Designing a minibinder against a RelE/StbE mRNA interferase

The site on this target, the mRNA interferase RelE/StbE from Chromatiaceae, posed a mixed chemical problem. A strand offered backbone hydrogen bonds, while the helices beside it presented leucine and methionine among acidic and basic side chains. Covering nonpolar groups is generally favorable, but covering their charged neighbors strips away water, at a cost that new interactions must repay.

Target sequence: MAHYQLKLHKDAAKFLRSLPARMRDRVRDKLDMLMDNPHDMQRLDVKPMVGENGLWRLRVGSIRLIYEVQEHYLVIYVVTAGNRGDVYKKRG

Starting minibinder, 81 residues: MSEKEKKQKEEFDKLLEKLAKLDPEKAKFYKEVRDVLFGDENGKKPKNVFLVDEDIGLYVKPGSDPDEYIENLKKLIEKLQ

Predicted structure:
Amino acid sequence: MAHYQLKLHKDAAKFLRSLPARMRDRVRDKLDMLMDNPHDMQRLDVKPMVGENGLWRLRVGSIRLIYEVQEHYLVIYVVTAGNRGDVYKKRG
Amino acid sequence: MSEKEKKQKEEFDKLLEKLAKLDPEKAKFYKEVRDVLFGDENGKKPKNVFLVDEDIGLYVKPGSDPDEYIENLKKLIEKLQ
Repeated sequence: MAHYQLKLHKDAAKFLRSLPARMRDRVRDKLDMLMDNPHDMQRLDVKPMVGENGLWRLRVGSIRLIYEVQEHYLVIYVVTAGNRGDVYKKRG
Repeated sequence: MSEKEKKQKEEFDKLLEKLAKLDPEKAKFYKEVRDVLFGDENGKKPKNVFLVDEDIGLYVKPGSDPDEYIENLKKLIEKLQ
């Protein structure tokens, strides 16, 4: 059932750890669903990122997570996590 | 705790002892992983499941199969030996 492991860039993990408990719990619930199906566009607010081959974006309220799915390793890797504007600045 | 989970925890703990001799910082990180999987010495599981070390973050989903993380530990130990 839960075949994917979820790994994160250390800064993304630090950001998520620092969230208020209510928001952190919301993100965790969505990540549990993501690990069941990383492309579940029916249950999750996920989209492939235009112009960024292999990258996807998960939205949870004001929080954005940019991730890739490493199918060979059964790993979801969260490259960046942050608030709406901050996520795109860090990649810029 | 089931018989399977008891055996998994015993194996995880043995691997942690090995890791602690090879890389104490990583052993500290994987002790947190163990606590999420099996509970700490008091049987409590941490609610903050975003684990961070010097190199990487990890999210351990509650109810995850410990064998997946045991395999990660074995590979890490092989690499460090």

All structures and outcomes here came from a structural model, so they are plausible predictions that no experiment has checked. Each round made one or two replacements in the template, meaning the best design up to that point.

1. L51K, in the binder's first strand, made binding far less likely, by the model. The leucine had only grazed target A13, yet the lysine variant could not be placed reliably. So slight a contact did not explain the loss; the leucine may have supported the binder's own fold.

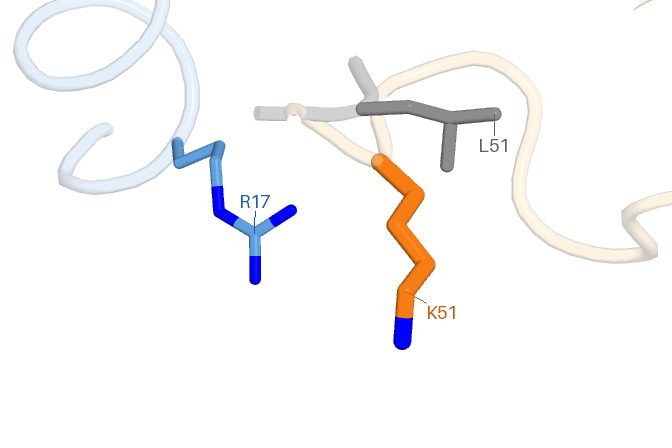
L51K near target R17, with the old side chain in gray, the new one in orange and target residues in blue. Only one of the repeated predictions is pictured each time, with dashes for its possible hydrogen bonds; only those that persist from model to model count as bonds in the text.

2. F50Q, in the same strand, was predicted to destabilize the complex severely. The phenylalanine had rested against target L16, R17, R24 and L31, and no dependable arrangement emerged with glutamine. A polar amide was probably a poor substitute for a ring among leucines and the hydrocarbon stems of arginines.

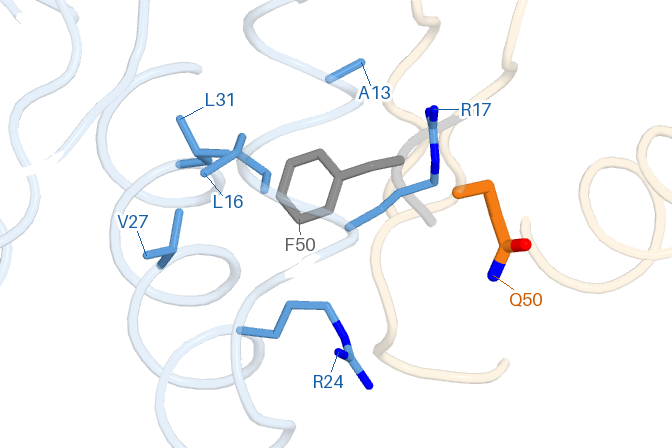
F50Q among target L16, R17, R24 and L31.

3. Y59H, in the second strand, left the design much less likely to bind in the model. The tyrosine had paired its backbone with target L6, lain against L6, R28, D32 and M35, and hydrogen-bonded to D32. With histidine the placement became uncertain, perhaps because the smaller ring could not both cover the nonpolar surface and reach the aspartate.

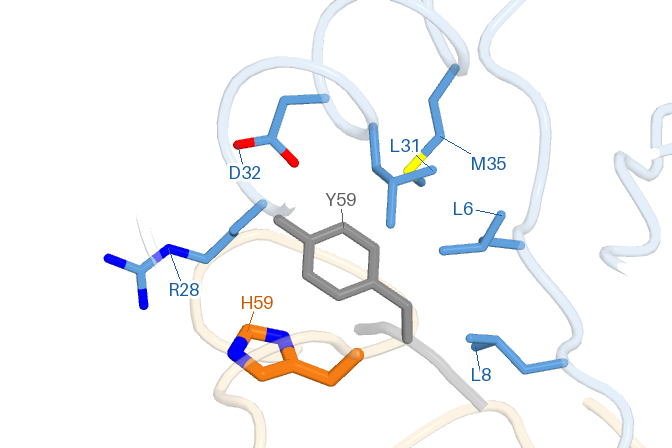
Y59H with target L6, R28, D32 and M35.

4. N48S, in the loop before the first strand, was predicted to stabilize the complex and entered the template. Asparagine had leaned on target R24, whereas serine met target R28, with a backbone hydrogen bond, and also bonded to D32. Binder V52 now reached target R17, and binder Y59 gained contact with target L31 and a hydrogen bond to the R28 backbone. The shorter side chain may have let this region settle closer.

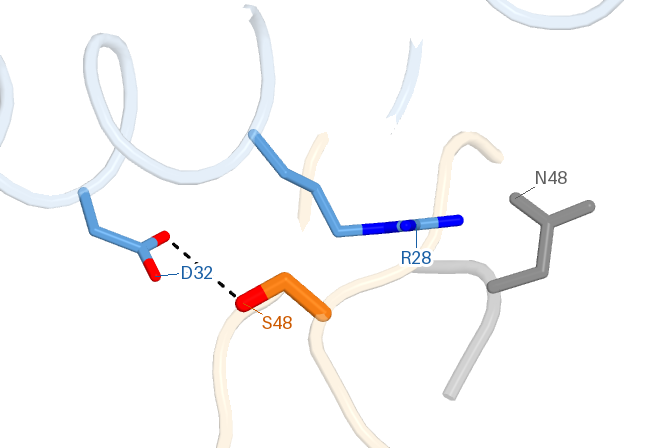
N48S beside target R28 and D32, with the old binder superimposed on the new pose.

5. F50W, in the first strand, sharply lowered the modelled likelihood of binding. Tryptophan kept the contacts with target L16, R17, R24 and L31 and added V27 and R28, but binder E68 lost its backbone hydrogen bond to target Q5. The larger ring may have shifted the binder, so that touching more of the target did not mean fitting better.

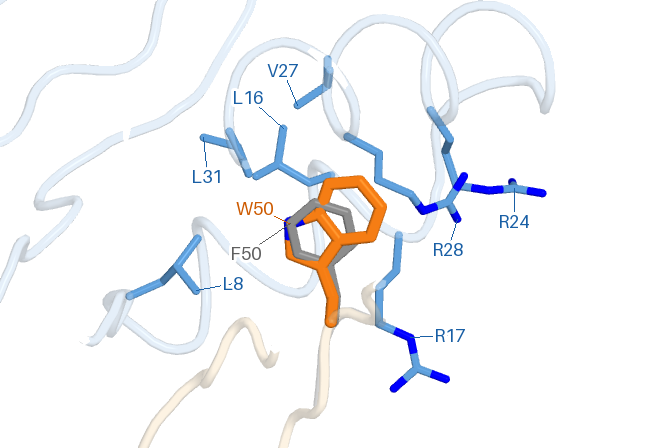
F50W among target L16, R17, R24, V27, R28 and L31.

6. F50W together with L58I, in the second strand, was predicted to be strongly destabilizing. Tryptophan again spread onto target V27 and R28. Isoleucine gave up the leucine's contact with target K7 and only brushed L6 and L8, while binder V52 left target K10, A13 and R17. The branched side chain did not rescue the tryptophan, though its own effect was not isolated.

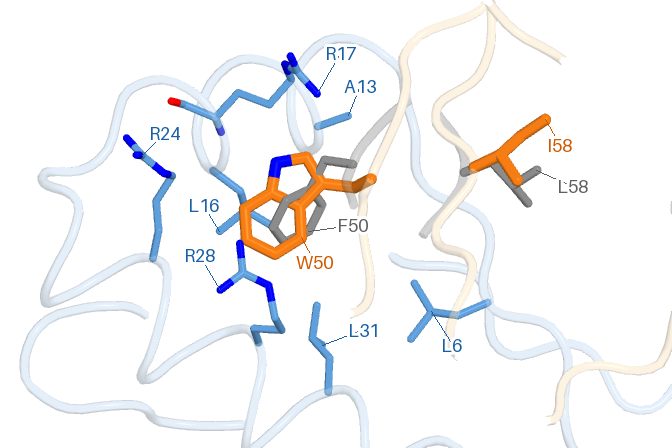
F50W and L58I with target L6, L16, R17, R24, R28 and L31.

7. V52Y, in the loop between the strands, and G57Y, in the second strand, made the design far less likely to bind, by the model. Valine had nestled against target K10, A13, K14 and R17, and glycine had paired with the target L8 backbone. No trustworthy complex was found. Crowding by either new ring was a plausible cause.

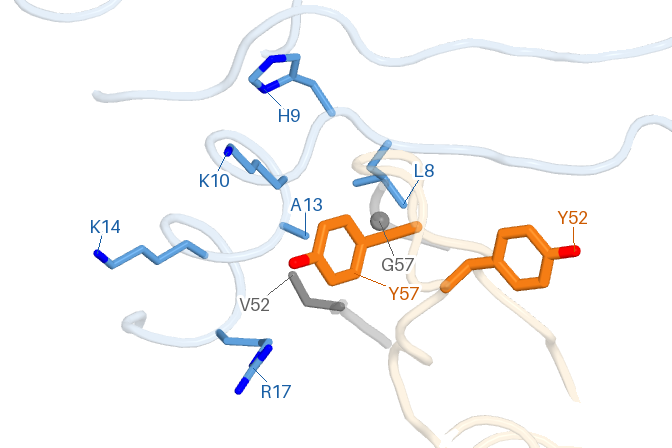
V52Y and G57Y near target L8, K10, A13, K14 and R17.

8. G57A, with N72R in the third helix, raised the predicted likelihood of binding, and both were carried forward. Alanine kept the backbone pairing with target L8 and added nonpolar contact there, while arginine lost the asparagine's bond to target Q5 and found no lasting partner. Binder F50 also reached target L8, and binder F29 and E32 engaged target R17, the latter by a salt bridge. In exchange, binder S48, V52 and E54 lost links to target D32, R17 and K10, respectively. The new methyl group may have filled a small gap, but neither replacement was tested alone.

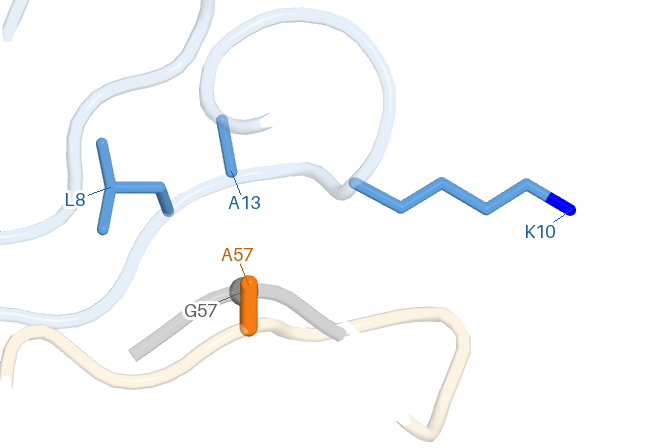
G57A beside target L8, K10 and A13.

9. F50Y and Y59L, one in each strand, greatly destabilized the predicted complex. Binder F50 had touched target L8, L16, R17 and L31, and binder Y59 had hydrogen-bonded to target D32 and the R28 backbone. The variant had no convincing placement. Adding a hydroxyl among leucines, removing one from polar partners, or both could have been responsible.

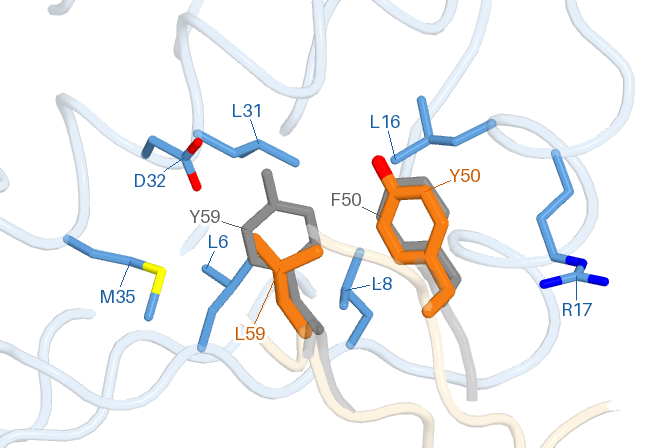
F50Y and Y59L with target L6, L8, L16, L31, D32 and M35.

10. With I56D and A57Y, neighbors in the second strand, the model judged binding much less likely. Isoleucine had lain against target K7 and Y77, and alanine against target L8, but the new contacts could not be established. Aspartate might have paired with the lysine, yet it removed nonpolar surface, and tyrosine added bulk where the backbones met.

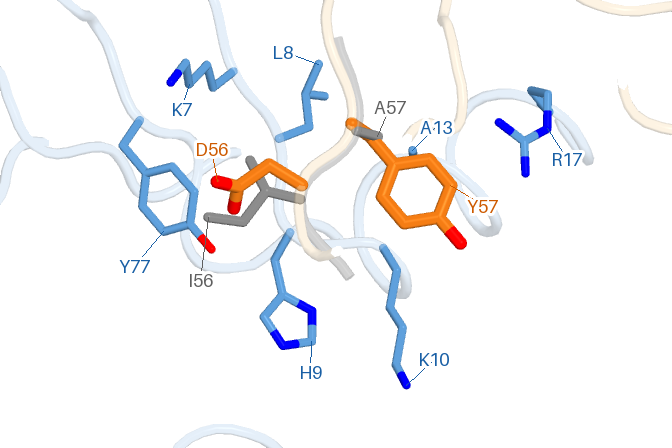
I56D and A57Y near target K7, L8 and Y77.

11. V52D and A57Y were predicted to destabilize the complex heavily. The loop valine had contacted target K10, A13 and K14, and the variant found no secure position. Any attraction between aspartate and those lysines apparently failed to offset the lost valine, the added ring, or both.

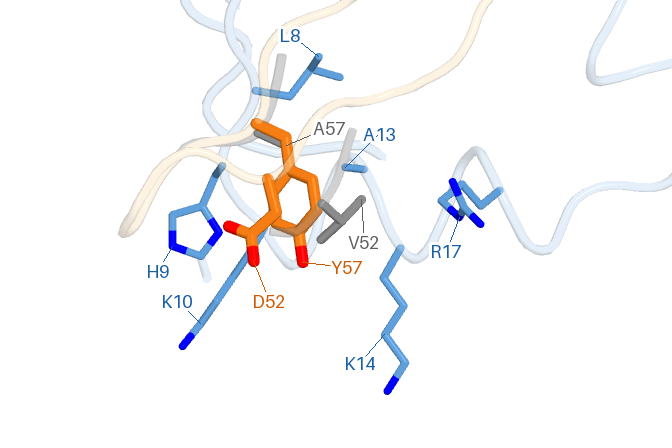
V52D and A57Y near target L8, K10, A13 and K14.

12. F50V and A57Y gave a design far less likely to bind, according to the model. Both original strand residues had touched target L8, and the binder's position was now unresolved. Shrinking one side chain apparently did not compensate for enlarging the other.

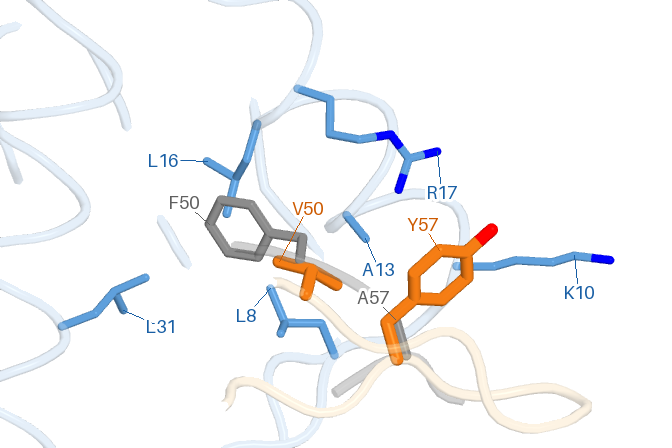
F50V and A57Y with target L8, L16, R17 and L31.

13. S48N and A57G, which restored two starting residues, markedly destabilized the modelled complex. Asparagine traded the serine's backbone bond to target R28 for contacts with R17 and R24, and glycine kept only the backbone pairing with target L8. Binder F29, F50 and V52 lost touch with target R17, L8 and K10, respectively, although new contacts formed at target R24 and R28. Since binder R72 remained, the result suggested that the serine, the alanine or both mattered to the earlier gains.

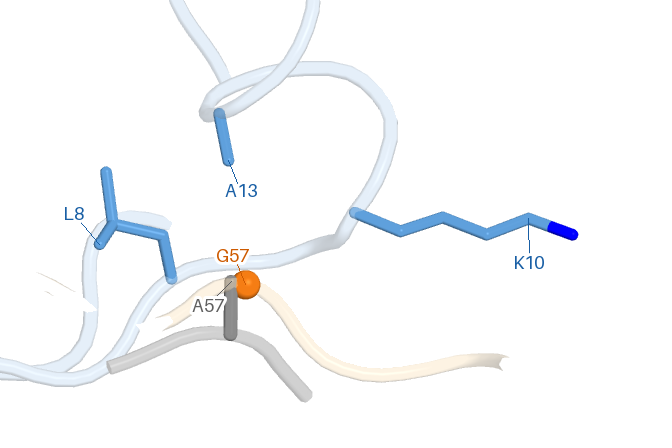
A57G beside target L8, K10 and A13.

14. A57Y alone made predicted binding far less likely. Alanine had fitted against target L8, whereas tyrosine yielded no credible complex, probably because a ring could not fit where the strands paired. This replacement could have sufficed for the losses in rounds 10 to 12, which therefore said little about its companions.

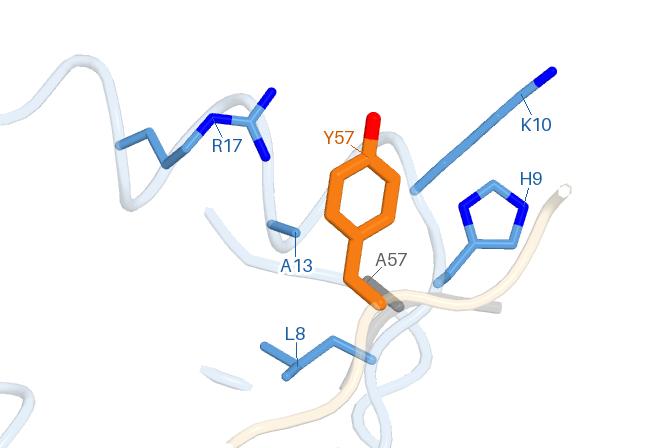
A57Y near target L8, H9, K10 and A13.

15. K47D, in the loop before the first strand, and I56W, in the second strand, were strongly destabilizing in the model. Lysine had formed a salt bridge with target D25 and lain along R28 despite their like charges, and isoleucine had contacted target K7 and Y77. The variant could not be positioned with any certainty. Repulsion from target D25 and crowding by tryptophan were both possible reasons.

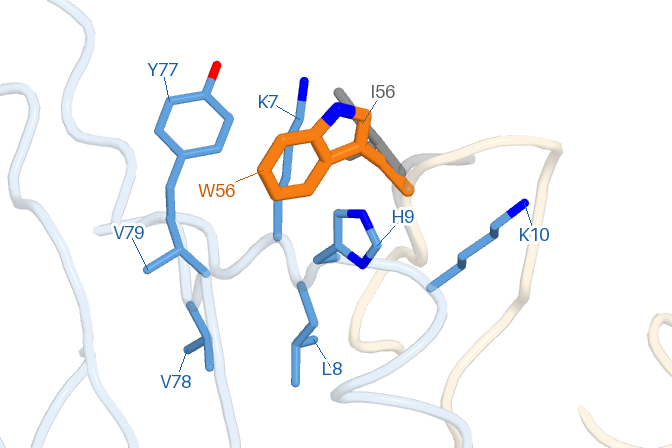
I56W with target K7, H9, Y77 and V79.

16. F29Y and E68R, in the second and third helices, made the design more likely to bind, by the model, and both joined the template. Tyrosine kept the ring contact with target R17, while arginine rested against target Q5, to which glutamate had hydrogen-bonded. These contacts did not explain the gain or show which replacement produced it.

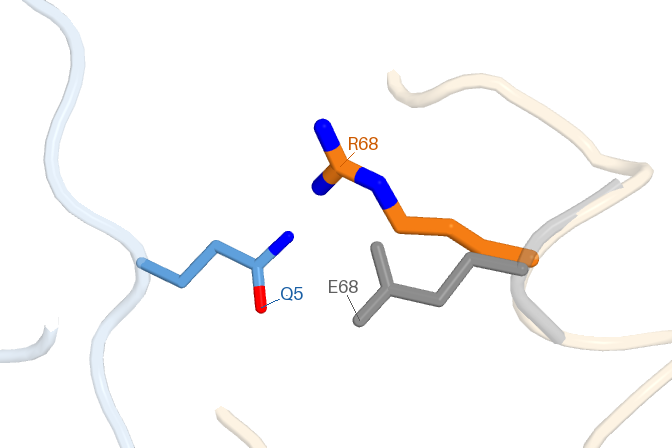
E68R beside target Q5.

17. E32R and R68A, in those same helices, were predicted to destabilize the complex greatly. The glutamate's salt bridge to target R17 vanished, the new arginine found no steady partner, and alanine only skimmed target Q5. Target R17 also lost its contact with binder Y29 and its backbone bond with binder F50, which gained target A13. Charge reversal near an arginine was a likely cause, though the shortened side chain at binder position 68 could have contributed.

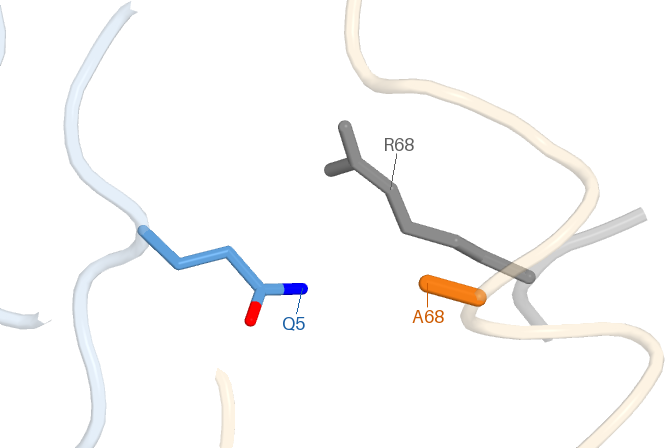
R68A beside target Q5.

18. E32R with the loop replacement K47R left modelled binding much less likely. Binder R47 stayed against target R28 but exchanged the salt bridge to D25 for bridges to D29 and D32, and binder R72 came near the like charge of target K7. Target R17 lost the same links as in round 17. That repetition pointed to E32R, although it was never tested alone.

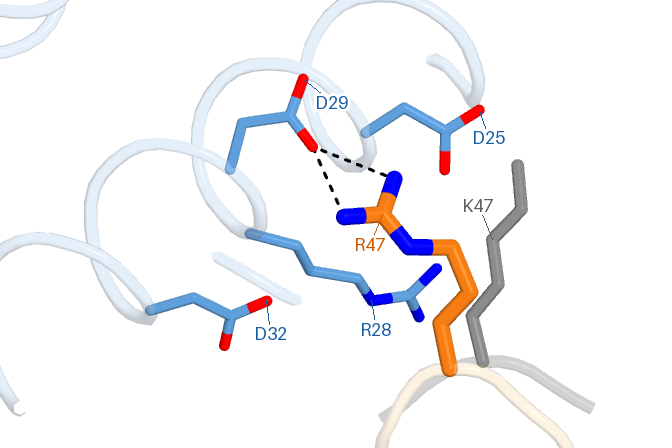
K47R among target D25, R28, D29 and D32.

The best design was the template from round 16, carrying F29Y, N48S, G57A, E68R and N72R. By the model, it was far more likely to bind than the starting design, and its interface was predicted with confidence.

Final sequence: MSEKEKKQKEEFDKLLEKLAKLDPEKAKYYKEVRDVLFGDENGKKPKSVFLVDEDIALYVKPGSDPDRYIERLKKLIEKLQ

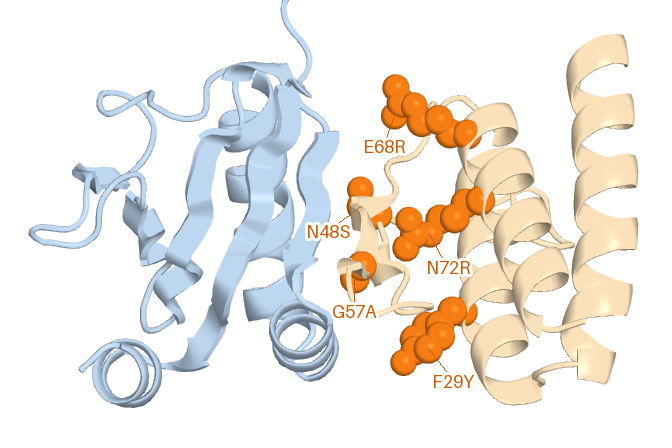
The whole final complex, with the target in pale blue, the binder in pale orange and the side chains that differ from the start as orange spheres.

The predictions favored a binder that paired with the target's strand, joining the backbones of binder D55, A57 and Y59 to target K10, L8 and L6. Position 57 needed a small side chain, with alanine in the best design. Two aromatic residues supported this pairing: phenylalanine at 50, against target L8, L16, R17 and L31, and tyrosine at 59, covering target L6, L31 and M35 while bonding to D32. Serine was preferred to asparagine at 48, and the best design kept aliphatic side chains at 51, 52, 56 and 58.

Around this core, the favored designs matched charges, setting binder E32 against target R17 and binder K47 against target D25, though the evidence for both came from paired replacements. The clearest things to avoid were tyrosine at 57, glutamine or tryptophan at 50, histidine at 59 and lysine at 51.